Student: The target is the transcriptional regulator HTH-type FeoC domain-containing protein from Clostridium.

Target sequence: MLSKLLEGLEKALKNYKIKLTDNQIQSLSEILDFYSGGVIPMRTVRRELNLSMDETEDLMIYLETKGILKSAYKVYCPDKSECIREEIYDDVRDIPKAHCDKCDERCIYLKNIIVVFKVV

Starting nanobody, numbered sequentially along its chain: QVQLQESGGGLVQAGGSLRLSCAGSGRTYHIYIMAWFRQAPGKEREFVSSIILSDGYTVYRDSVKGRFTIARDNAANAVYLQMNSLKPEDTAVYYCAAKRRFSRDFYWGQGTQVTVSS

Tutor: Every complex here is a computed model, and every outcome is a prediction rather than a measurement.

Student: What does R101K do in the binder's CDR3?

Tutor: It ranks better and becomes the incumbent. Lysine keeps arginine's salt bridge to target E64 and its packing on V115, gives up I61 and the backbone hydrogen bond to V115, and bonds to S71. A slimmer positive side chain may fit this site more easily.

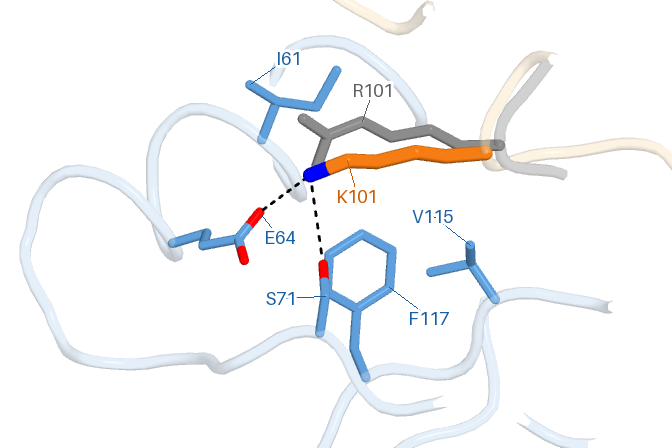
R101K, with the old side chain gray, the new one orange, and target residues including E64, S71 and V115 blue. The close-ups each come from a single predicted structure, whose polar contacts are dashed; some don't hold up in repeat predictions, and the text doesn't count them.

Student: And R27T/K99M, spanning CDR1 and CDR3?

Tutor: That is a large predicted loss. Binder R27 has salt bridges to target D54 and D58, while K99 hydrogen-bonds to the target backbone at L110 and I113. Both replacements remove a positive charge, but the variant cannot be placed reliably, and either could be responsible.

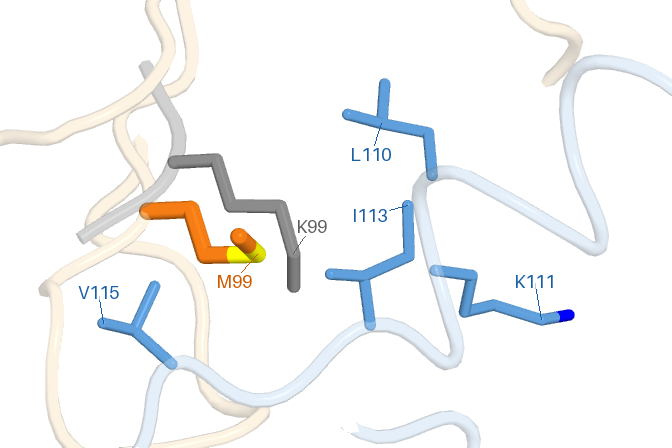
K99M beside target L110, K111 and I113.

Student: What about K99M/R104Y, both in CDR3?

Tutor: It ranks worse. Binder R104 rests on target Y76 and I114 in the incumbent, but the new contacts are uncertain. Methionine's side chain cannot donate lysine's hydrogen bonds, a plausible cost that this pairing does not isolate.

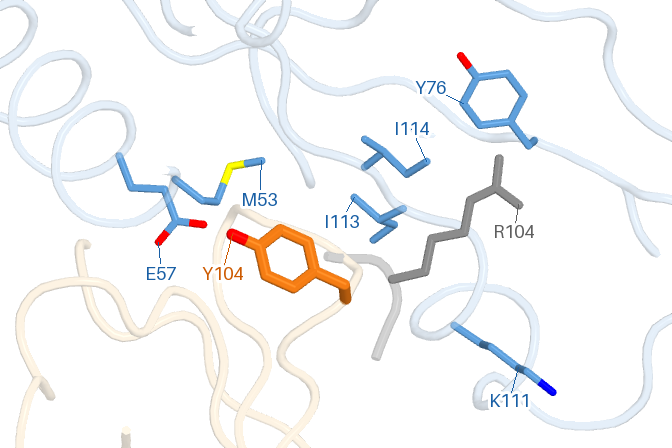
R104Y laid onto the earlier design's pose, near target Y76, K111 and I114.

Student: How does Y32L fare in CDR1?

Tutor: It is predicted to be advantageous and is kept. Tyrosine touches target Y73 and V115, whereas leucine lies against I113 and V115, and may suit those aliphatic strand residues better. The gain comes even though binder K101 loses its salt bridge to target E64.

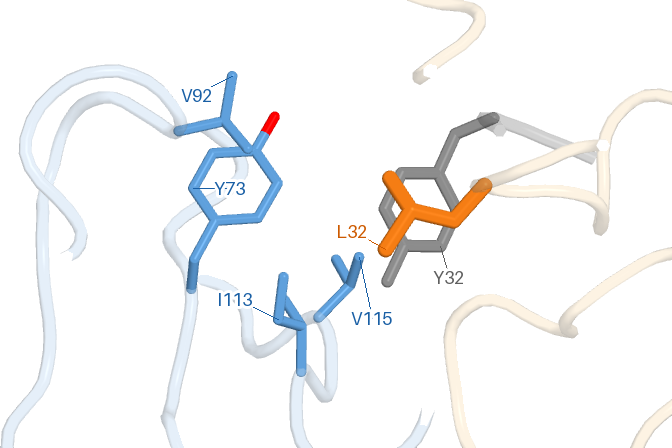
Y32L among target Y73, I113 and V115.

Student: What happens with Y29S/R104F, in CDR1 and CDR3?

Tutor: The pair is a predicted gain, and both changes carry forward. Serine gives up tyrosine's hydrogen bond to target D58 and only grazes I61. Phenylalanine keeps arginine's contact with target Y76 and trades K111 for N112 and I114. Nonpolar packing there may help, though neither change can take the credit alone.

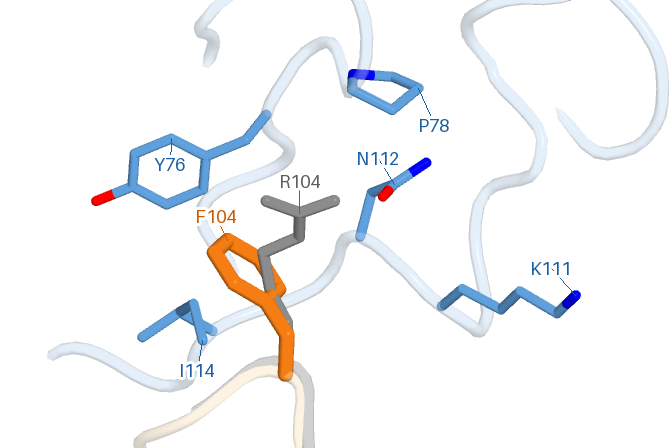
R104F with target Y76, K111, N112 and I114.

Student: Back in CDR3, what does K101Y do?

Tutor: It ranks far worse. Tyrosine retains the packing and backbone hydrogen bond that lysine now makes with target V115, and adds I61, so the local contacts do not explain the loss. The ring might shift the binder, since L32 loses touch with target I113.

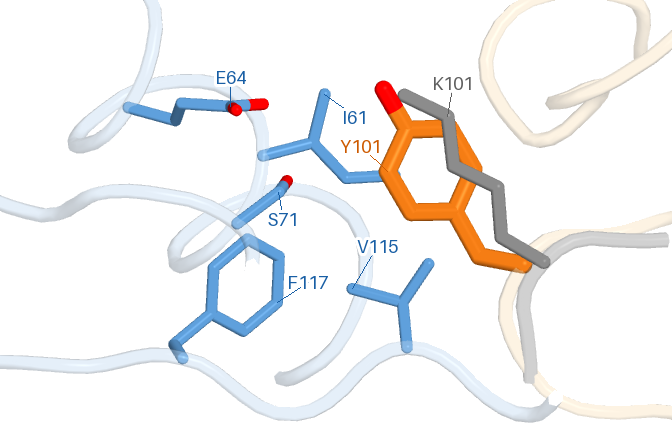
K101Y near target I61, E64 and V115.

Student: And S29D in CDR1?

Tutor: It is predicted to be very damaging. Where serine just brushes target I61, aspartate puts a negative charge near D58. Repulsion from this acidic target helix is the likely cause.

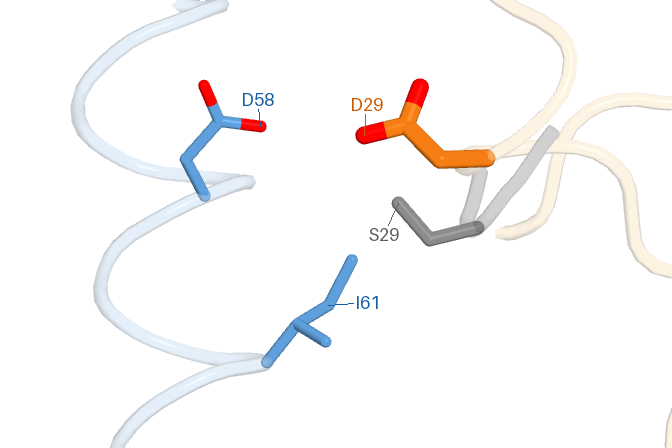
S29D beside target D58 and I61.

Student: How about L32V in the same loop?

Tutor: The predicted loss is large. Leucine now spans target Y73, I113 and V115, while the valine variant has no dependable modeled arrangement. Valine is shorter and branches nearer the backbone, so it may fail to reach a surface that leucine and tyrosine both touch.

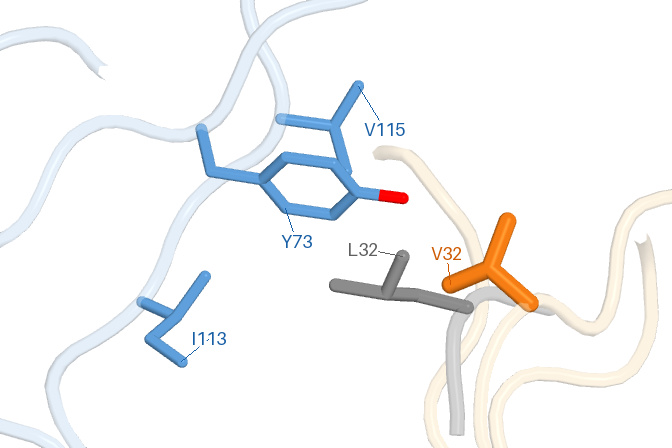
L32V with target Y73, I113 and V115.

Student: What comes of F104M in CDR3?

Tutor: It is predicted to be tolerated, with no clear gain, so F104 stays. Methionine holds on to target Y76 and touches K111 in place of N112 and I114. A flexible hydrophobic chain can apparently stand in for the ring.

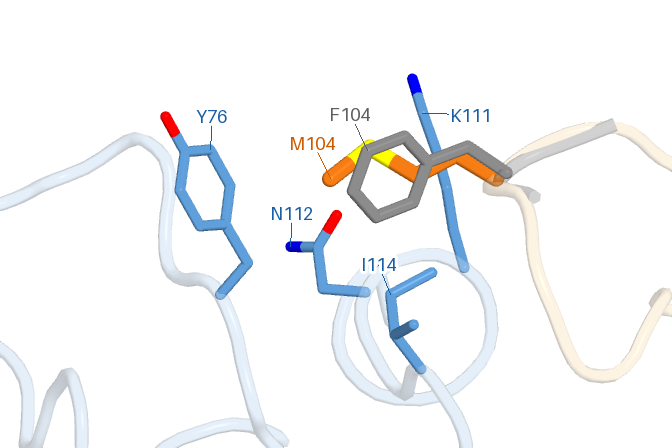
F104M near target Y76, K111, N112 and I114.

Student: And I52L in CDR2?

Tutor: The ranking hardly moves, and the incumbent stands. Both isomers sit against target V92, suggesting that this hydrophobic contact is indifferent to where the side chain branches.

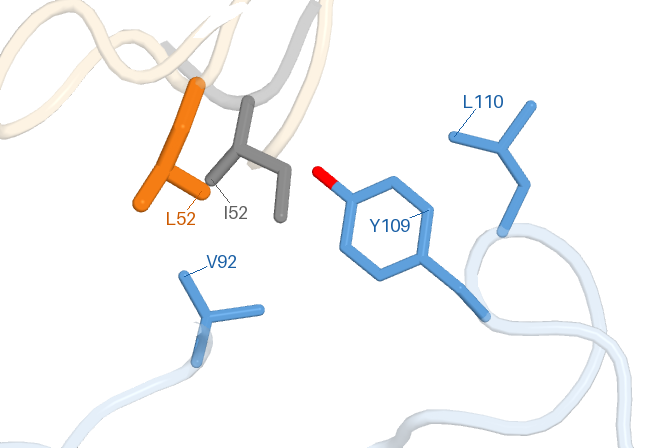
I52L with target V92, Y109 and L110.

Student: What does K99Y do in CDR3?

Tutor: It is predicted to be very harmful. In the incumbent, lysine lies along target K111 and hydrogen-bonds to the backbone of I113. No trustworthy placement emerges with tyrosine, whose rigid ring probably cannot mimic a flexible chain delivering an amine to that backbone.

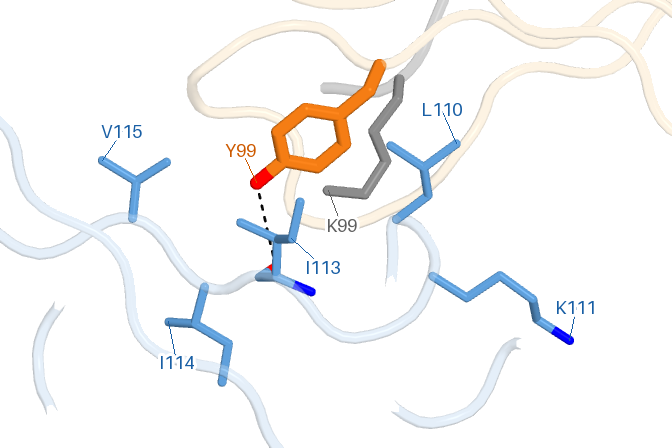
K99Y beside target L110, K111 and I113.

Student: And the combination K99Y/F104H?

Tutor: This also ranks far below the incumbent, and its contacts are unresolved. Histidine puts a more polar ring where phenylalanine meets target Y76, N112 and I114. Since K99Y alone already brings a large loss, the trial says little about histidine.

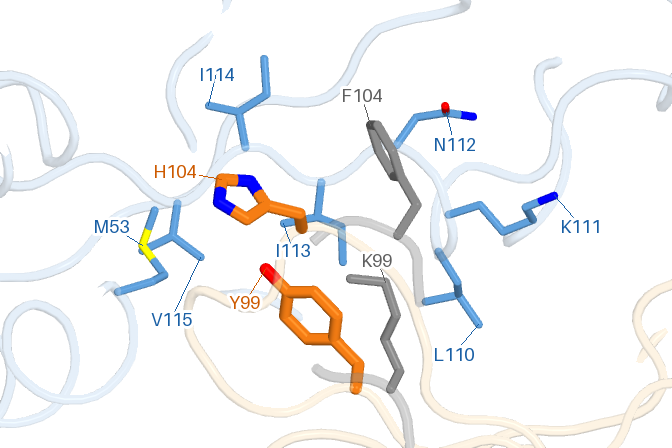
K99Y/F104H near target K111, N112, I113 and I114.

Student: How does S29L/D55H fare, across CDR1 and CDR2?

Tutor: It is predicted to be harmless but no improvement, and is not kept. Leucine rests on target I61, which serine only skims. Histidine exchanges aspartate's salt bridge and backbone hydrogen bond with target R93 for a hydrogen bond to Y73 and packing on Y73 and V92. It also removes a negative charge near target D91, so these effects may cancel.

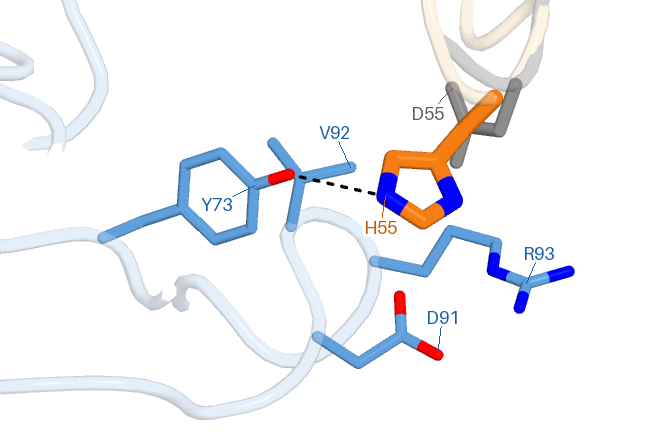
D55H among target Y73, D91, V92 and R93.

Student: What about Y57W in CDR2?

Tutor: It ranks about level, so Y57 remains. Tyrosine lies against target K97 and Y109, and tryptophan against R93 and K97. Either ring seems able to cover the long carbon stems of the basic residues here.

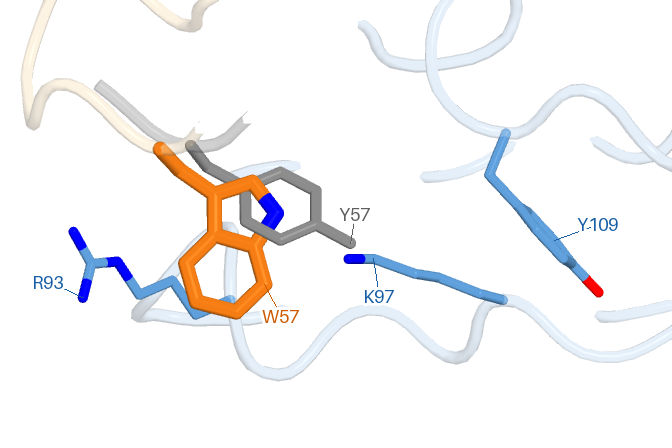
Y57W with target R93, K97 and Y109.

Student: And Y57D/K101F, in CDR2 and CDR3?

Tutor: Together they are predicted to be damaging. Aspartate replaces tyrosine's packing with a salt bridge to target K97, while phenylalanine keeps lysine's contacts with target V115 and adds I61. These contacts offer no clear cause. The resemblance to K101Y casts suspicion on the ring, but Y57D could contribute.

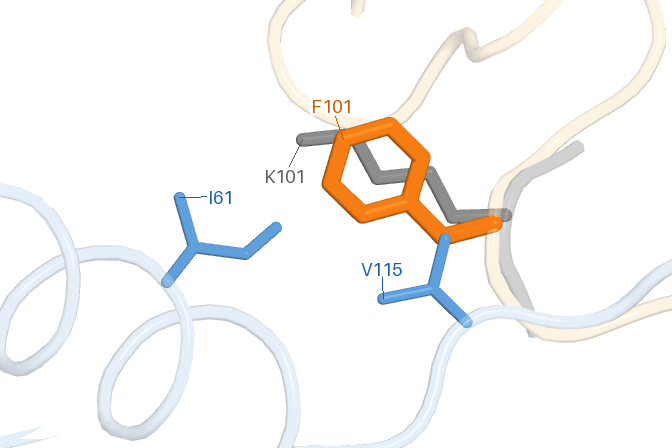
K101F beside target I61 and V115.

Student: What happens with D55G in CDR2?

Tutor: The prediction is neutral, leaving the incumbent in place. Glycine loses the bonds to target R93 and scarcely reaches V92. Relief from the like charge of target D91, plus a new hydrogen bond from binder S54 to target Y73, may compensate.

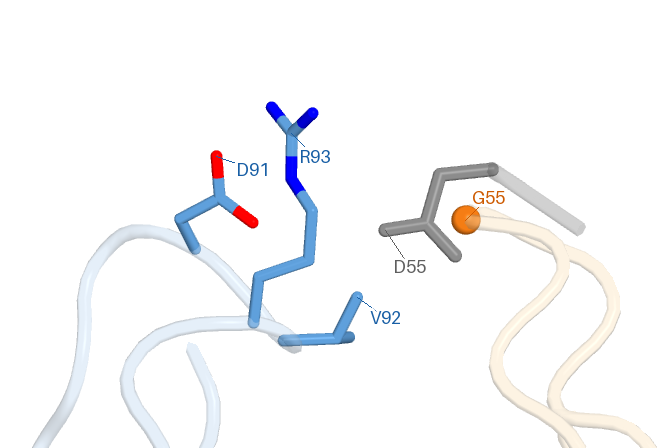
D55G near target D91, V92 and R93.

Student: How about H30N/F102Y, in CDR1 and CDR3?

Tutor: That pair ranks far worse, and the modeled complex is unreliable. Binder H30 hydrogen-bonds to target E57 and D58, and F102 nestles among target M42, E57, I61, V115 and F117. Asparagine may fall short of the acids, or tyrosine's hydroxyl may be unwelcome in a largely nonpolar pocket. The trial cannot separate these possibilities.

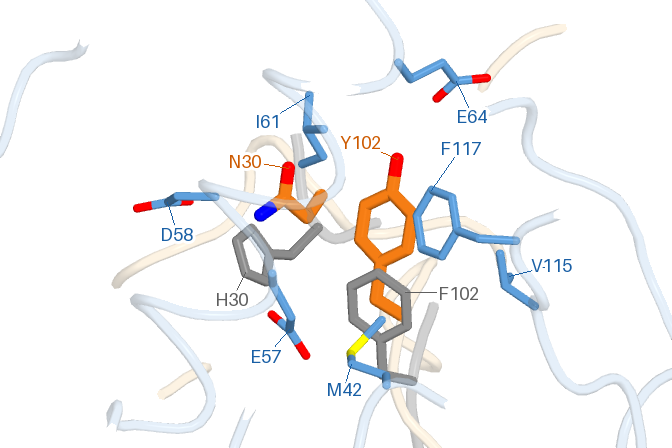
H30N/F102Y with target M42, E57, D58, I61, V115 and F117.

Student: What does I33A do in CDR1?

Tutor: It is predicted to be helpful and joins the incumbent. Alanine touches target L110 just as isoleucine does, so that contact does not explain the gain. The smaller side chain may let the loop settle differently, as binder R27 adds a salt bridge to target E57.

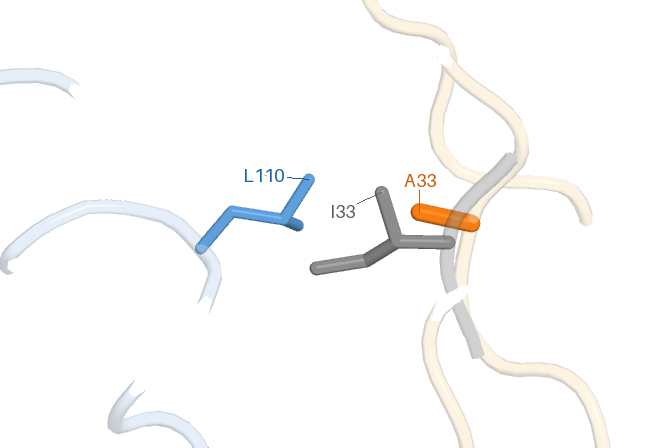
I33A beside target L110.

Student: Which design is best overall?

Tutor: The one carrying Y29S/Y32L/I33A/R101K/R104F, which ranks far better than the start and has a confidently predicted interface.

Its sequence: QVQLQESGGGLVQAGGSLRLSCAGSGRTSHILAMAWFRQAPGKEREFVSSIILSDGYTVYRDSVKGRFTIARDNAANAVYLQMNSLKPEDTAVYYCAAKRKFSFDFYWGQGTQVTVSS

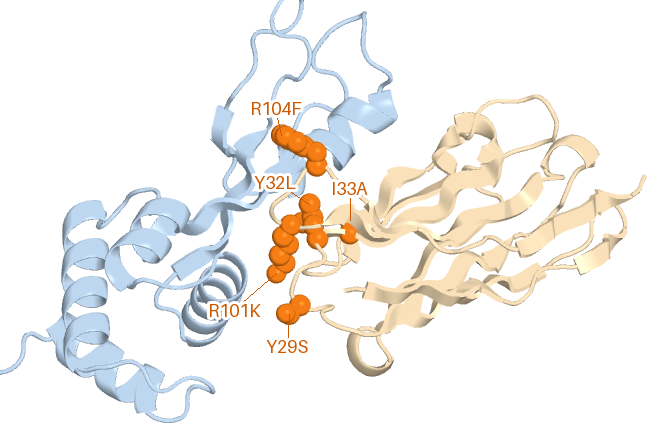
The whole final complex, with the target pale blue, the binder pale orange, and side chains that differ from the start as orange spheres.

Student: So what does this target want from a binder?

Tutor: The predictions favor positive or hydrogen-bonding side chains facing the target's acidic helix at D54, E57 and D58, supplied by binder R27 and H30, with F102 filling the neighboring hydrophobic pocket. Support for those three comes only from contacts and paired changes.

Along the target's I113 to V115 strand, they favor lysine at binder positions 99 and 101, leucine at 32, and a hydrophobic residue such as phenylalanine or methionine at 104. Small alanine at 33 is preferred against target L110. The binder's CDR2 is more forgiving at 52, 55 and 57.

In the binder, they argue against a negative charge at 29, a side chain as short as valine at 32, and aromatic rings at 99 or 101, even where a ring appears to add packing.